A lone tryptophan sits in a loop near the end of the target chain, beside a surface of helix, strands and small glycine-containing loops. The target is a phenylacetic acid degradation protein from Paracoccus, and the binder is a nanobody.

Target sequence: MGIRILHADRDAVAATMPAVEGLSNRNGVLHGGAIMGLADHVGGTAATINLGPGQATTTLESKTNFLRPIRIGDTAHARCVALHRGRTAMIWQTTITRDDGKVAAIVTQTQMILEWRDGG

Starting nanobody: QVKLEESGGGSVQAGGSLRLSCAASGHIGKDYAMGWFRQVPGKEREGVARIIVRYDVSWYADSVRDRFTISQDNAKNTVYLQMNSLKLEDTAIYYCTLTDTSGHSSYSRKEVWGQGTQVTVSS

In silico complex, binder last:
């Protein structure tokens, strides 16, 4: 999918994804599934960075609001930040913007924190 | 197949310092984490420290924060645990671990474990 992580630390993950033809729907617009994939990648990275040894995470919920199209030839810019970091769950929000700076999607994810066990 | 070689354990008086090393060899991807658990016999393993190698981002258990520092030498696929201001309760077997972090699913992750190195803190 051409996702490139530009920055990652405990508090934020930033990434880009070029809107290429292979990710297009029939209308020359970046497919909604690709937008959700970008958000899953940055949200998963943010969650993984915030785990200790023997911990794992899984997505309990992910909600996407599609607000504006991203045309083929543009770039999707993702920035993921924490809304909540608890002992058993984290909430991450990814804002996806176009090259013109306008918001194209907002994704909110609940990530469960699990203890890794030798059962897996 | 990844192998881990731990070193640097031993005995030290309370308040002293030790430095553990863990070198990884074999087929290692680009996205992995390395870290340490410790275990006192008869008790559950406790996570101590973890570093996400690609992003150089560290995690510490509250019990060791500000006393222990994890660092890496990427050229050698090696991580270090600098343990300062050691306490009696830090006495344990310390196990190095390596985990593939390239996927987002946590249910299929496998951890590679070292054989462990003893750290003993005496008064």
């Amino acid at each position: 999918m051409g996702i490139r992580i530009l920055h990652a630390d405990r508090d934020a993950v930033a990434a880009t994804m070029p809107a290429v033809e292979g990710l297009s729907n029939r209308n020359g617009v970046l497919h909604g599934g690709a937008i959700m994939g970008l958000a899953d990648h940055v949200g998963g990275t943010a969650a993984t960075i915030n785990l200790g040894p023997g911990q794992a995470t899984t997505t309990l919920e992910s909600k996407t609001n599609f607000l504006r199209p991203i045309r083929i030839g543009d770039t999707a810019h993702a920035r993921c930040v924490a809304l909540h970091r608890g002992r058993t769950a984290m909430i991450w929000q990814t804002t996806i913007t176009r090259d013109d700076g306008k918001v194209a999607a907002i994704v909110t994810q609940t990530q469960m924190i699990l203890e890794w066990r030798d059962g897996g | 197949q990844v192998k881990l070689e731990e070193s640097g354990g031993g005995s030290v008086q309370a308040g002293g310092s030790l430095r553990l090393s863990c070198a990884a060899s074999g087929h290692i991807g680009k996205d992995y984490a390395m870290g340490w658990f410790r275990q006192v016999p008869g008790k559950e393993r406790e996570g101590v420290a973890r570093i996400i190698v690609r992003y150089d981002v560290s995690w510490y258990a509250d019990s060791v924060r500000d006393r222990f520092t994890i660092s890496q030498d990427n050229a050698k696929n090696t991580v270090y645990l600098q343990m300062n201001s050691l306490k009696l309760e830090d006495t344990a077997i310390y196990y190095c671990t390596l985990t593939d972090t390239s996927g987002h699913s946590s249910y299929s992750r496998k951890e590679v474990w070292g054989q462990g190195t003893q750290v003993t803190v005496s008064s």

All structures and binding changes here are computed, and none has been checked by measurement. Residues are numbered sequentially along each chain, without an antibody numbering scheme. Every substitution is made in the binder, starting from the best design so far, the current lead.

## Round 1: positions 55 and 107

Let's talk about proline in place of Tyr55 and leucine in place of Tyr107. Tyr55, in CDR2, rests on target Ile5, Ala8 and Thr45, while Tyr107, in CDR3, meets target Thr58 and Leu114. The pair is predicted to hurt binding and is dropped. No reliable pose emerges, though losing two aromatic rings and constraining the backbone with proline could both contribute.

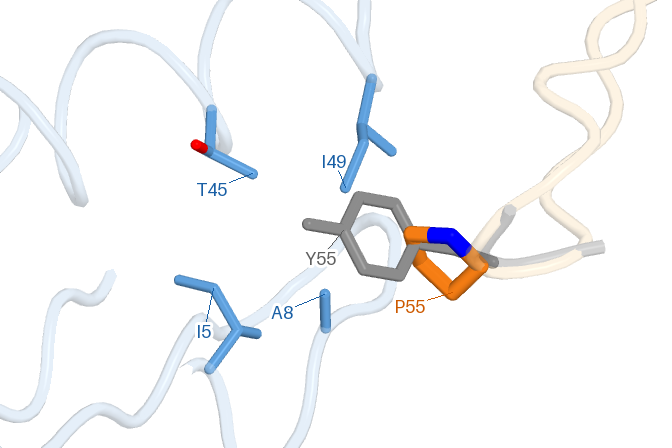
Proline (orange) in place of Tyr55 (gray), overlaid on the earlier pose, with target Ile5, Ala8, Thr45 and Ile49 (blue). Here and below, any dashes link polar atoms that lie close in one sampled model; a bond that most other predictions lack is treated as absent in the text.

## Round 2: positions 55 and 109

Methionine in place of Tyr55 accompanies tyrosine in place of Arg109, a CDR3 residue that grazes target Trp116. Judged against the current lead, the pair confers diminished predicted binding. The variant cannot be placed with confidence, so the cause stays open.

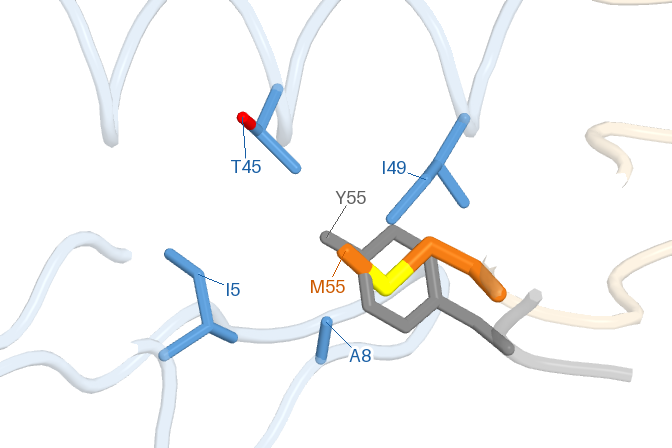
Methionine in place of Tyr55, with target Ile5, Ala8, Thr45 and Ile49.

## Round 3: position 105

Ser105 in CDR3 has no lasting contact with the target. If aspartate is put in its place, binding is expected to go up, and this variant becomes the current lead. Aspartate makes no stable contact either, so the interface does not explain the gain.

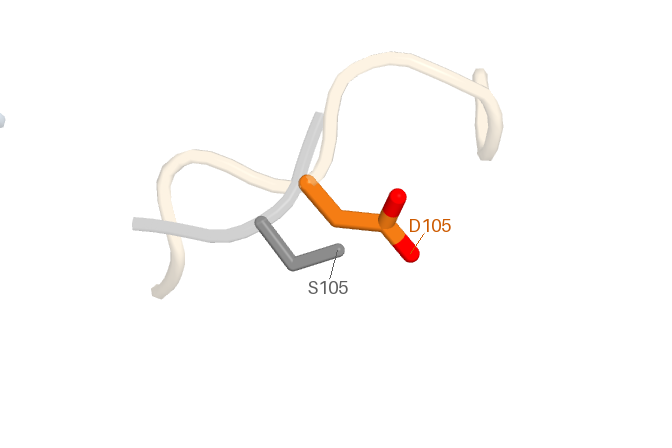
Aspartate in place of Ser105, with no target residue near enough to draw.

## Round 4: positions 104 and 106

CDR3 receives glutamate in place of His104, which touches target Gly44, and aspartate in place of Ser106, which lies against target Thr57 and Thr58 and hydrogen-bonds to the former's backbone. The variant is predicted to bind more weakly than the current lead. Its pose is uncertain, but three consecutive acidic residues may repel one another or be costly to bury.

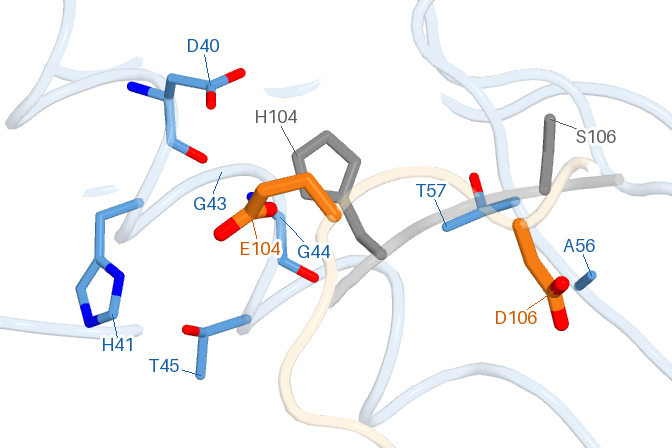
Glutamate in place of His104 and aspartate in place of Ser106, with target Asp40, Gly44 and Thr57.

## Round 5: position 106

Alanine in place of Ser106 removes the hydroxyl that bonds to target Thr57. Modelled binding remains comparable, and serine stays. Alanine touches only target Thr58, suggesting that the hydrogen bond contributes little.

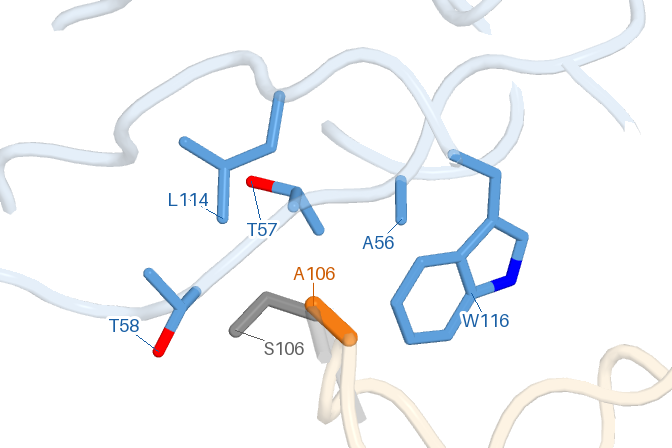
Alanine in place of Ser106, with target Thr57 and Thr58.

## Round 6: positions 55 and 57

Leucine in place of Tyr55 joins leucine in place of Val57, a CDR2 neighbour touching target Asp9 and Ile49. With both, predicted association deteriorates. No dependable pose results. Leucine may fit poorly where the flat ring lay, but either substitution could be responsible.

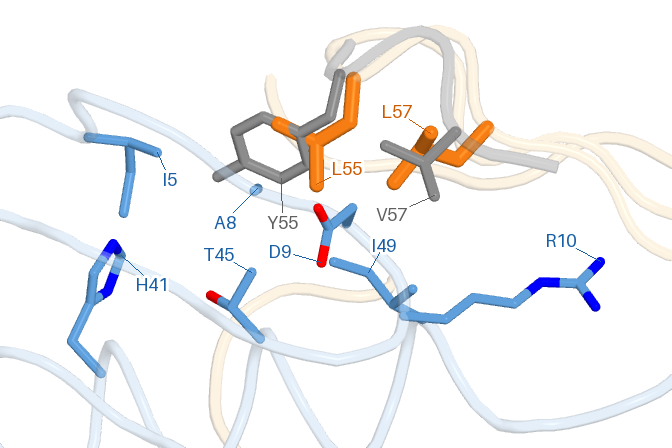
Leucines in place of Tyr55 and Val57, with target Ile5, Ala8, Asp9 and Ile49.

## Round 7: position 106

Consider tyrosine in place of Ser106, beside target Thr57 and Thr58. It leaves predicted binding about the same and is not kept. Tyrosine reaches target Ala56, Leu114 and Trp116 and bonds backbone to backbone with Thr57, while binder His104 gains a hydrogen bond to target Gly44. Extra contacts need not bring a net benefit.

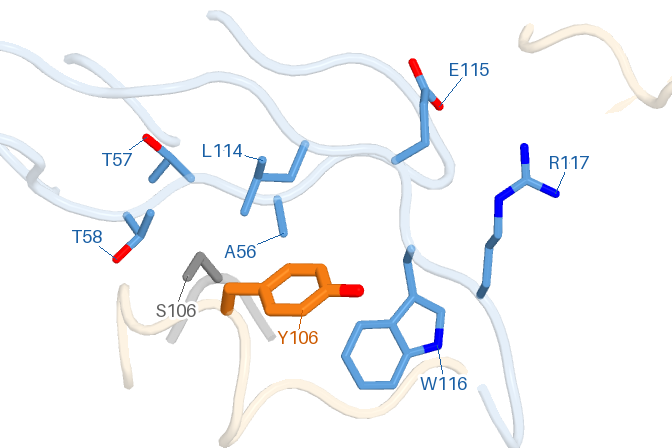
Tyrosine in place of Ser106, with target Ala56, Thr57, Leu114 and Trp116.

## Round 8: positions 55 and 109

Methionine in place of Tyr55 returns, now with tryptophan in place of Arg109, which leans on target Trp116. Judged against the current lead, the pair confers no clear change in computed binding and is set aside.

Methionine touches target Thr45 and Ile49 but misses Ile5 and Ala8. Tryptophan lies against target Thr48, Leu51 and Ala56, while binder Arg50 loses its hydrogen bond to target Thr48. Gains and losses may cancel.

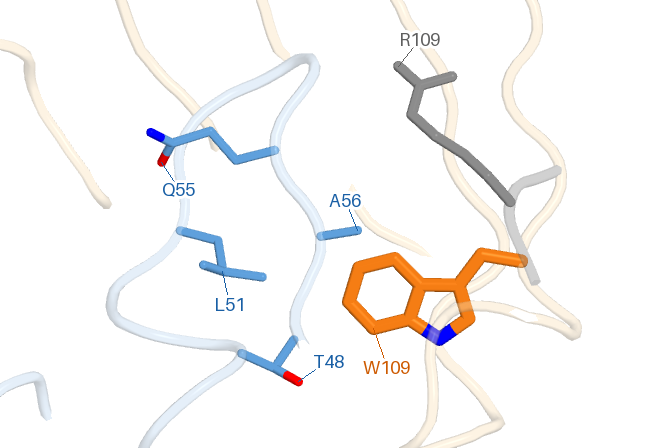
Tryptophan in place of Arg109, with the old binder overlaid on the new pose beside target Thr48, Leu51 and Ala56.

## Round 9: position 111

Glu111 in CDR3 only brushes target Pro53, Gly54 and Gly119. If isoleucine is put in its place, binding is expected to stay flat, so the current lead stands. Isoleucine reaches target Trp116, a gain perhaps offset by binder Arg50 losing touch with target Gly52.

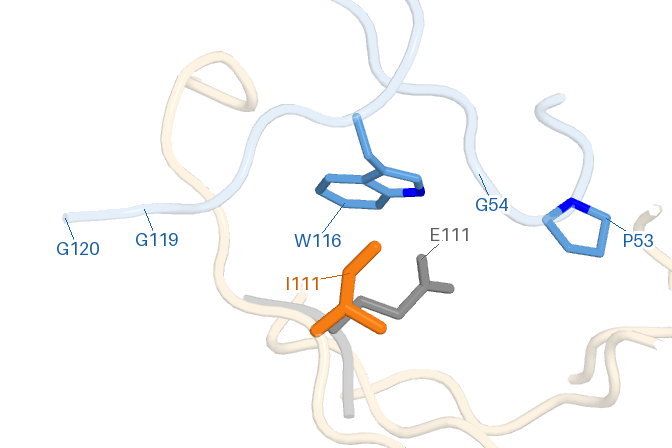
Isoleucine in place of Glu111, with target Pro53, Gly54, Trp116 and Gly119.

## Round 10: positions 57 and 109

Glutamate in place of Val57, beside target Asp9 and Ile49, comes with tyrosine in place of Arg109, beside target Trp116. The variant is predicted to bind more strongly than the current lead, and both substitutions carry forward.

Glutamate keeps valine's contacts and adds a hydrogen bond to the backbone of target Arg10. Tyrosine spreads over target Gly54, Ala56 and Trp116. Together these probably outweigh the like charge of nearby target Asp9 and the loss of binder Ser106's hydrogen bond.

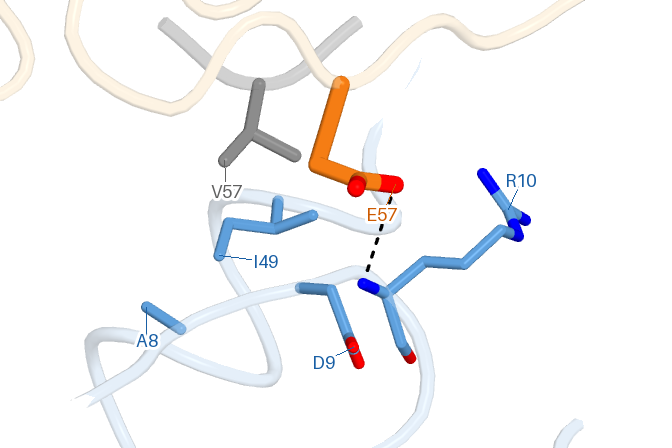
Glutamate in place of Val57, with target Ala8, Asp9, Arg10 and Ile49.

## Round 11: positions 52 and 55

CDR2 takes leucine in place of Ile52, which touches target Thr48 and Ile49, and leucine in place of Tyr55, now on target Ala8, Thr45 and Ile49. Modelled binding deteriorates sharply, and the pair is dropped. No trustworthy pose is available, but the fit against the target helix may depend on shape as well as hydrophobicity.

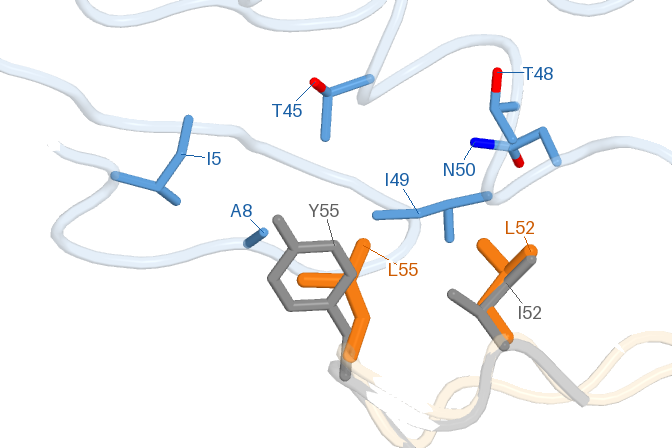
Leucines in place of Ile52 and Tyr55, overlaid on the earlier pose, with target Ala8, Thr45, Thr48 and Ile49.

## Round 12: positions 59 and 103

Threonine in place of Trp59 removes a CDR2 ring covering target Leu51, Gly52 and Pro53. Asparagine in place of Gly103 alters a CDR3 residue that skims target Thr48. With both, predicted association improves greatly, giving a new lead.

Threonine touches target Leu51 and hydrogen-bonds to its backbone, while asparagine finds no steady partner. A small polar side chain may suit this loop's exposed backbone better than a bulky ring, although an indirect contribution from asparagine cannot be excluded.

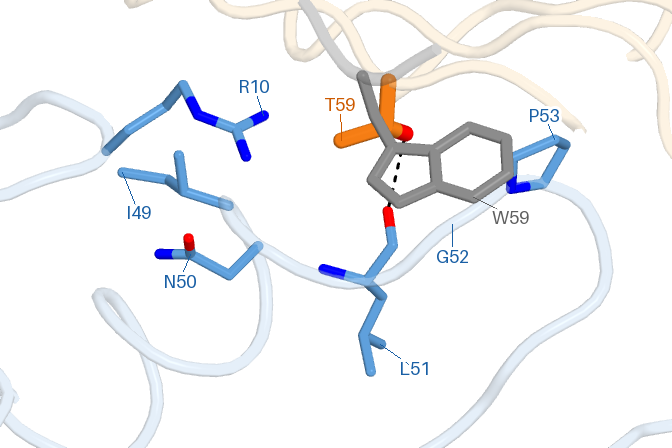
Threonine in place of Trp59, with target Leu51, Gly52 and Pro53.

## Round 13: positions 52 and 109

Let's turn to leucine in place of Ile52, which touches target Ile49, and leucine in place of Tyr109, which touches target Trp116. The pair is predicted to hurt binding and is discarded. Both contacts survive, and binder Leu52 adds target Thr48, but binder Tyr55 loses target Ile5. Subtly poorer packing is a possible cause.

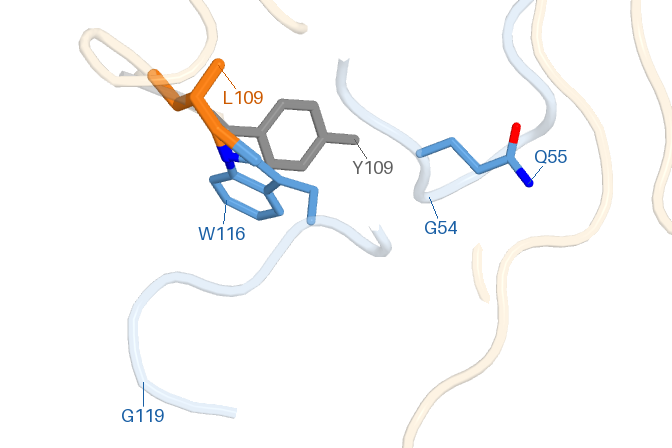
Leucine in place of Tyr109, with target Gly54, Trp116 and Gly119.

## Round 14: position 111

Alanine in place of Glu111 trims a side chain that now lacks any stable target contact. Judged against the current lead, it confers improved predicted binding and is kept.

Alanine settles against target Trp116, and its backbone hydrogen-bonds to target Asp118. In the binder framework, Phe37 reaches target Trp116 and Trp113 bonds to target Asp118, although binder Glu44 nears the like-charged target Glu115. Since isoleucine also removes the charge but brings no predicted gain in an earlier lead, small size may be what admits the target's tail.

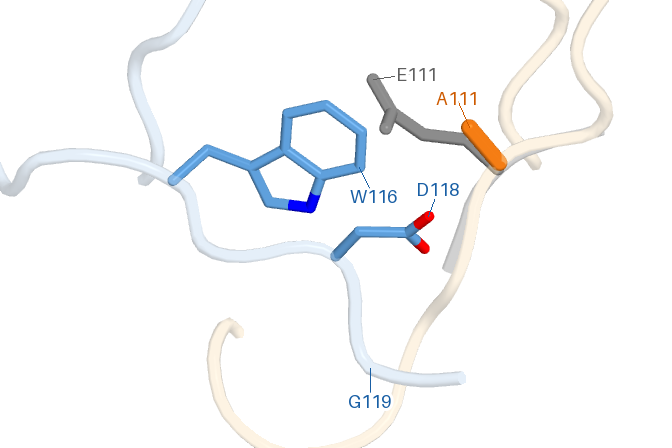
Alanine in place of Glu111, with target Trp116, Asp118 and Gly119.

## Round 15: positions 57 and 104

Tyrosine in place of Glu57 is paired with threonine in place of His104. The glutamate by now forms a salt bridge with target Arg10, and the histidine touches target Gly44. If both substitutions are applied, binding is expected to fall steeply, so neither is kept.

Threonine preserves the glycine contact. Tyrosine hydrogen-bonds to target Arg10, but the salt bridge disappears, as does binder Ser58's backbone bond to that arginine. These losses are the likelier cause, though the substitutions are not tested separately.

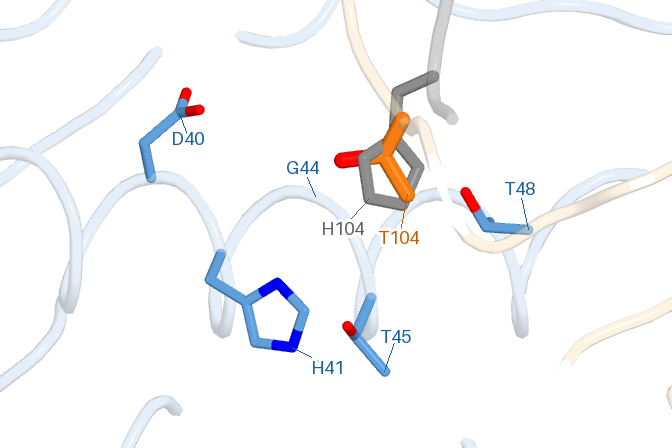
Threonine in place of His104, with target His41, Gly44 and Thr45.

## Round 16: position 106

Histidine in place of Ser106 enlarges a residue now only in glancing contact with target Ala56 and Thr57. The variant is predicted to bind on par with the current lead, which stands. Its backbone bond to target Thr57 needs no particular side chain, consistent with a tolerant position.

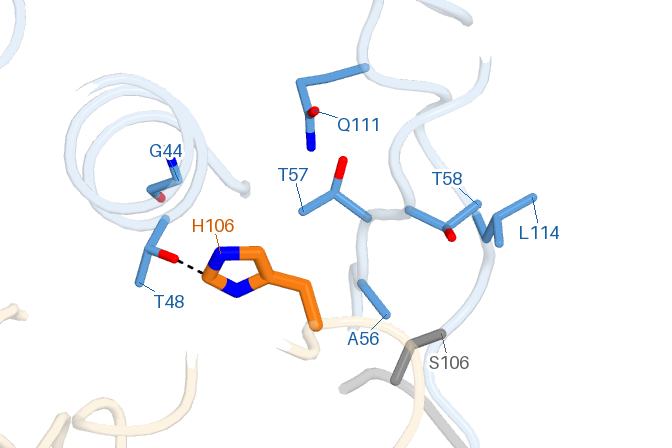
Histidine in place of Ser106, with target Ala56, Thr57 and Thr58.

## What the predictions favor

The best design overall: QVKLEESGGGSVQAGGSLRLSCAASGHIGKDYAMGWFRQVPGKEREGVARIIVRYDESTYADSVRDRFTISQDNAKNTVYLQMNSLKLEDTAIYYCTLTDTSNHDSYSYKAVWGQGTQVTVSS

It carries Glu57, Thr59, Asn103, Asp105, Tyr109 and Ala111, and is predicted to bind far better than the starting nanobody, with a confidently modelled interface.

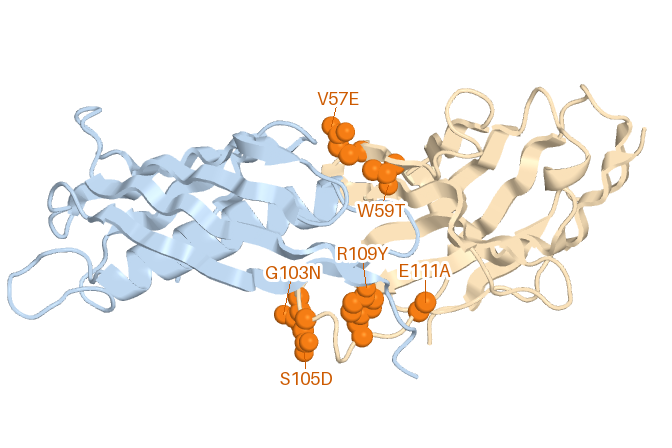
The final complex, with the target pale blue, the binder pale orange and the substituted side chains as orange spheres.

In CDR2, the predictions favor Ile52 and aromatic Tyr55 against target Ile49 and its surroundings, an acidic residue at 57 facing target Arg10, and hydrogen-bond donors, Arg50 and a compact Thr59, for the backbone around target Leu51. Around target Trp116 they favor a small residue at binder position 111, flanked by the rings of Phe37, Tyr109 and Trp113. Binder Asp105 helps for no evident structural reason, and the evidence for positions 57, 59, 103 and 109 comes only from paired substitutions.

Binder position 106 accepts alanine, tyrosine or histidine without predicted benefit. The combinations to avoid are those that put leucine at 52, proline or leucine at 55, or acids at both 104 and 106, or that give up the salt bridge to target Arg10.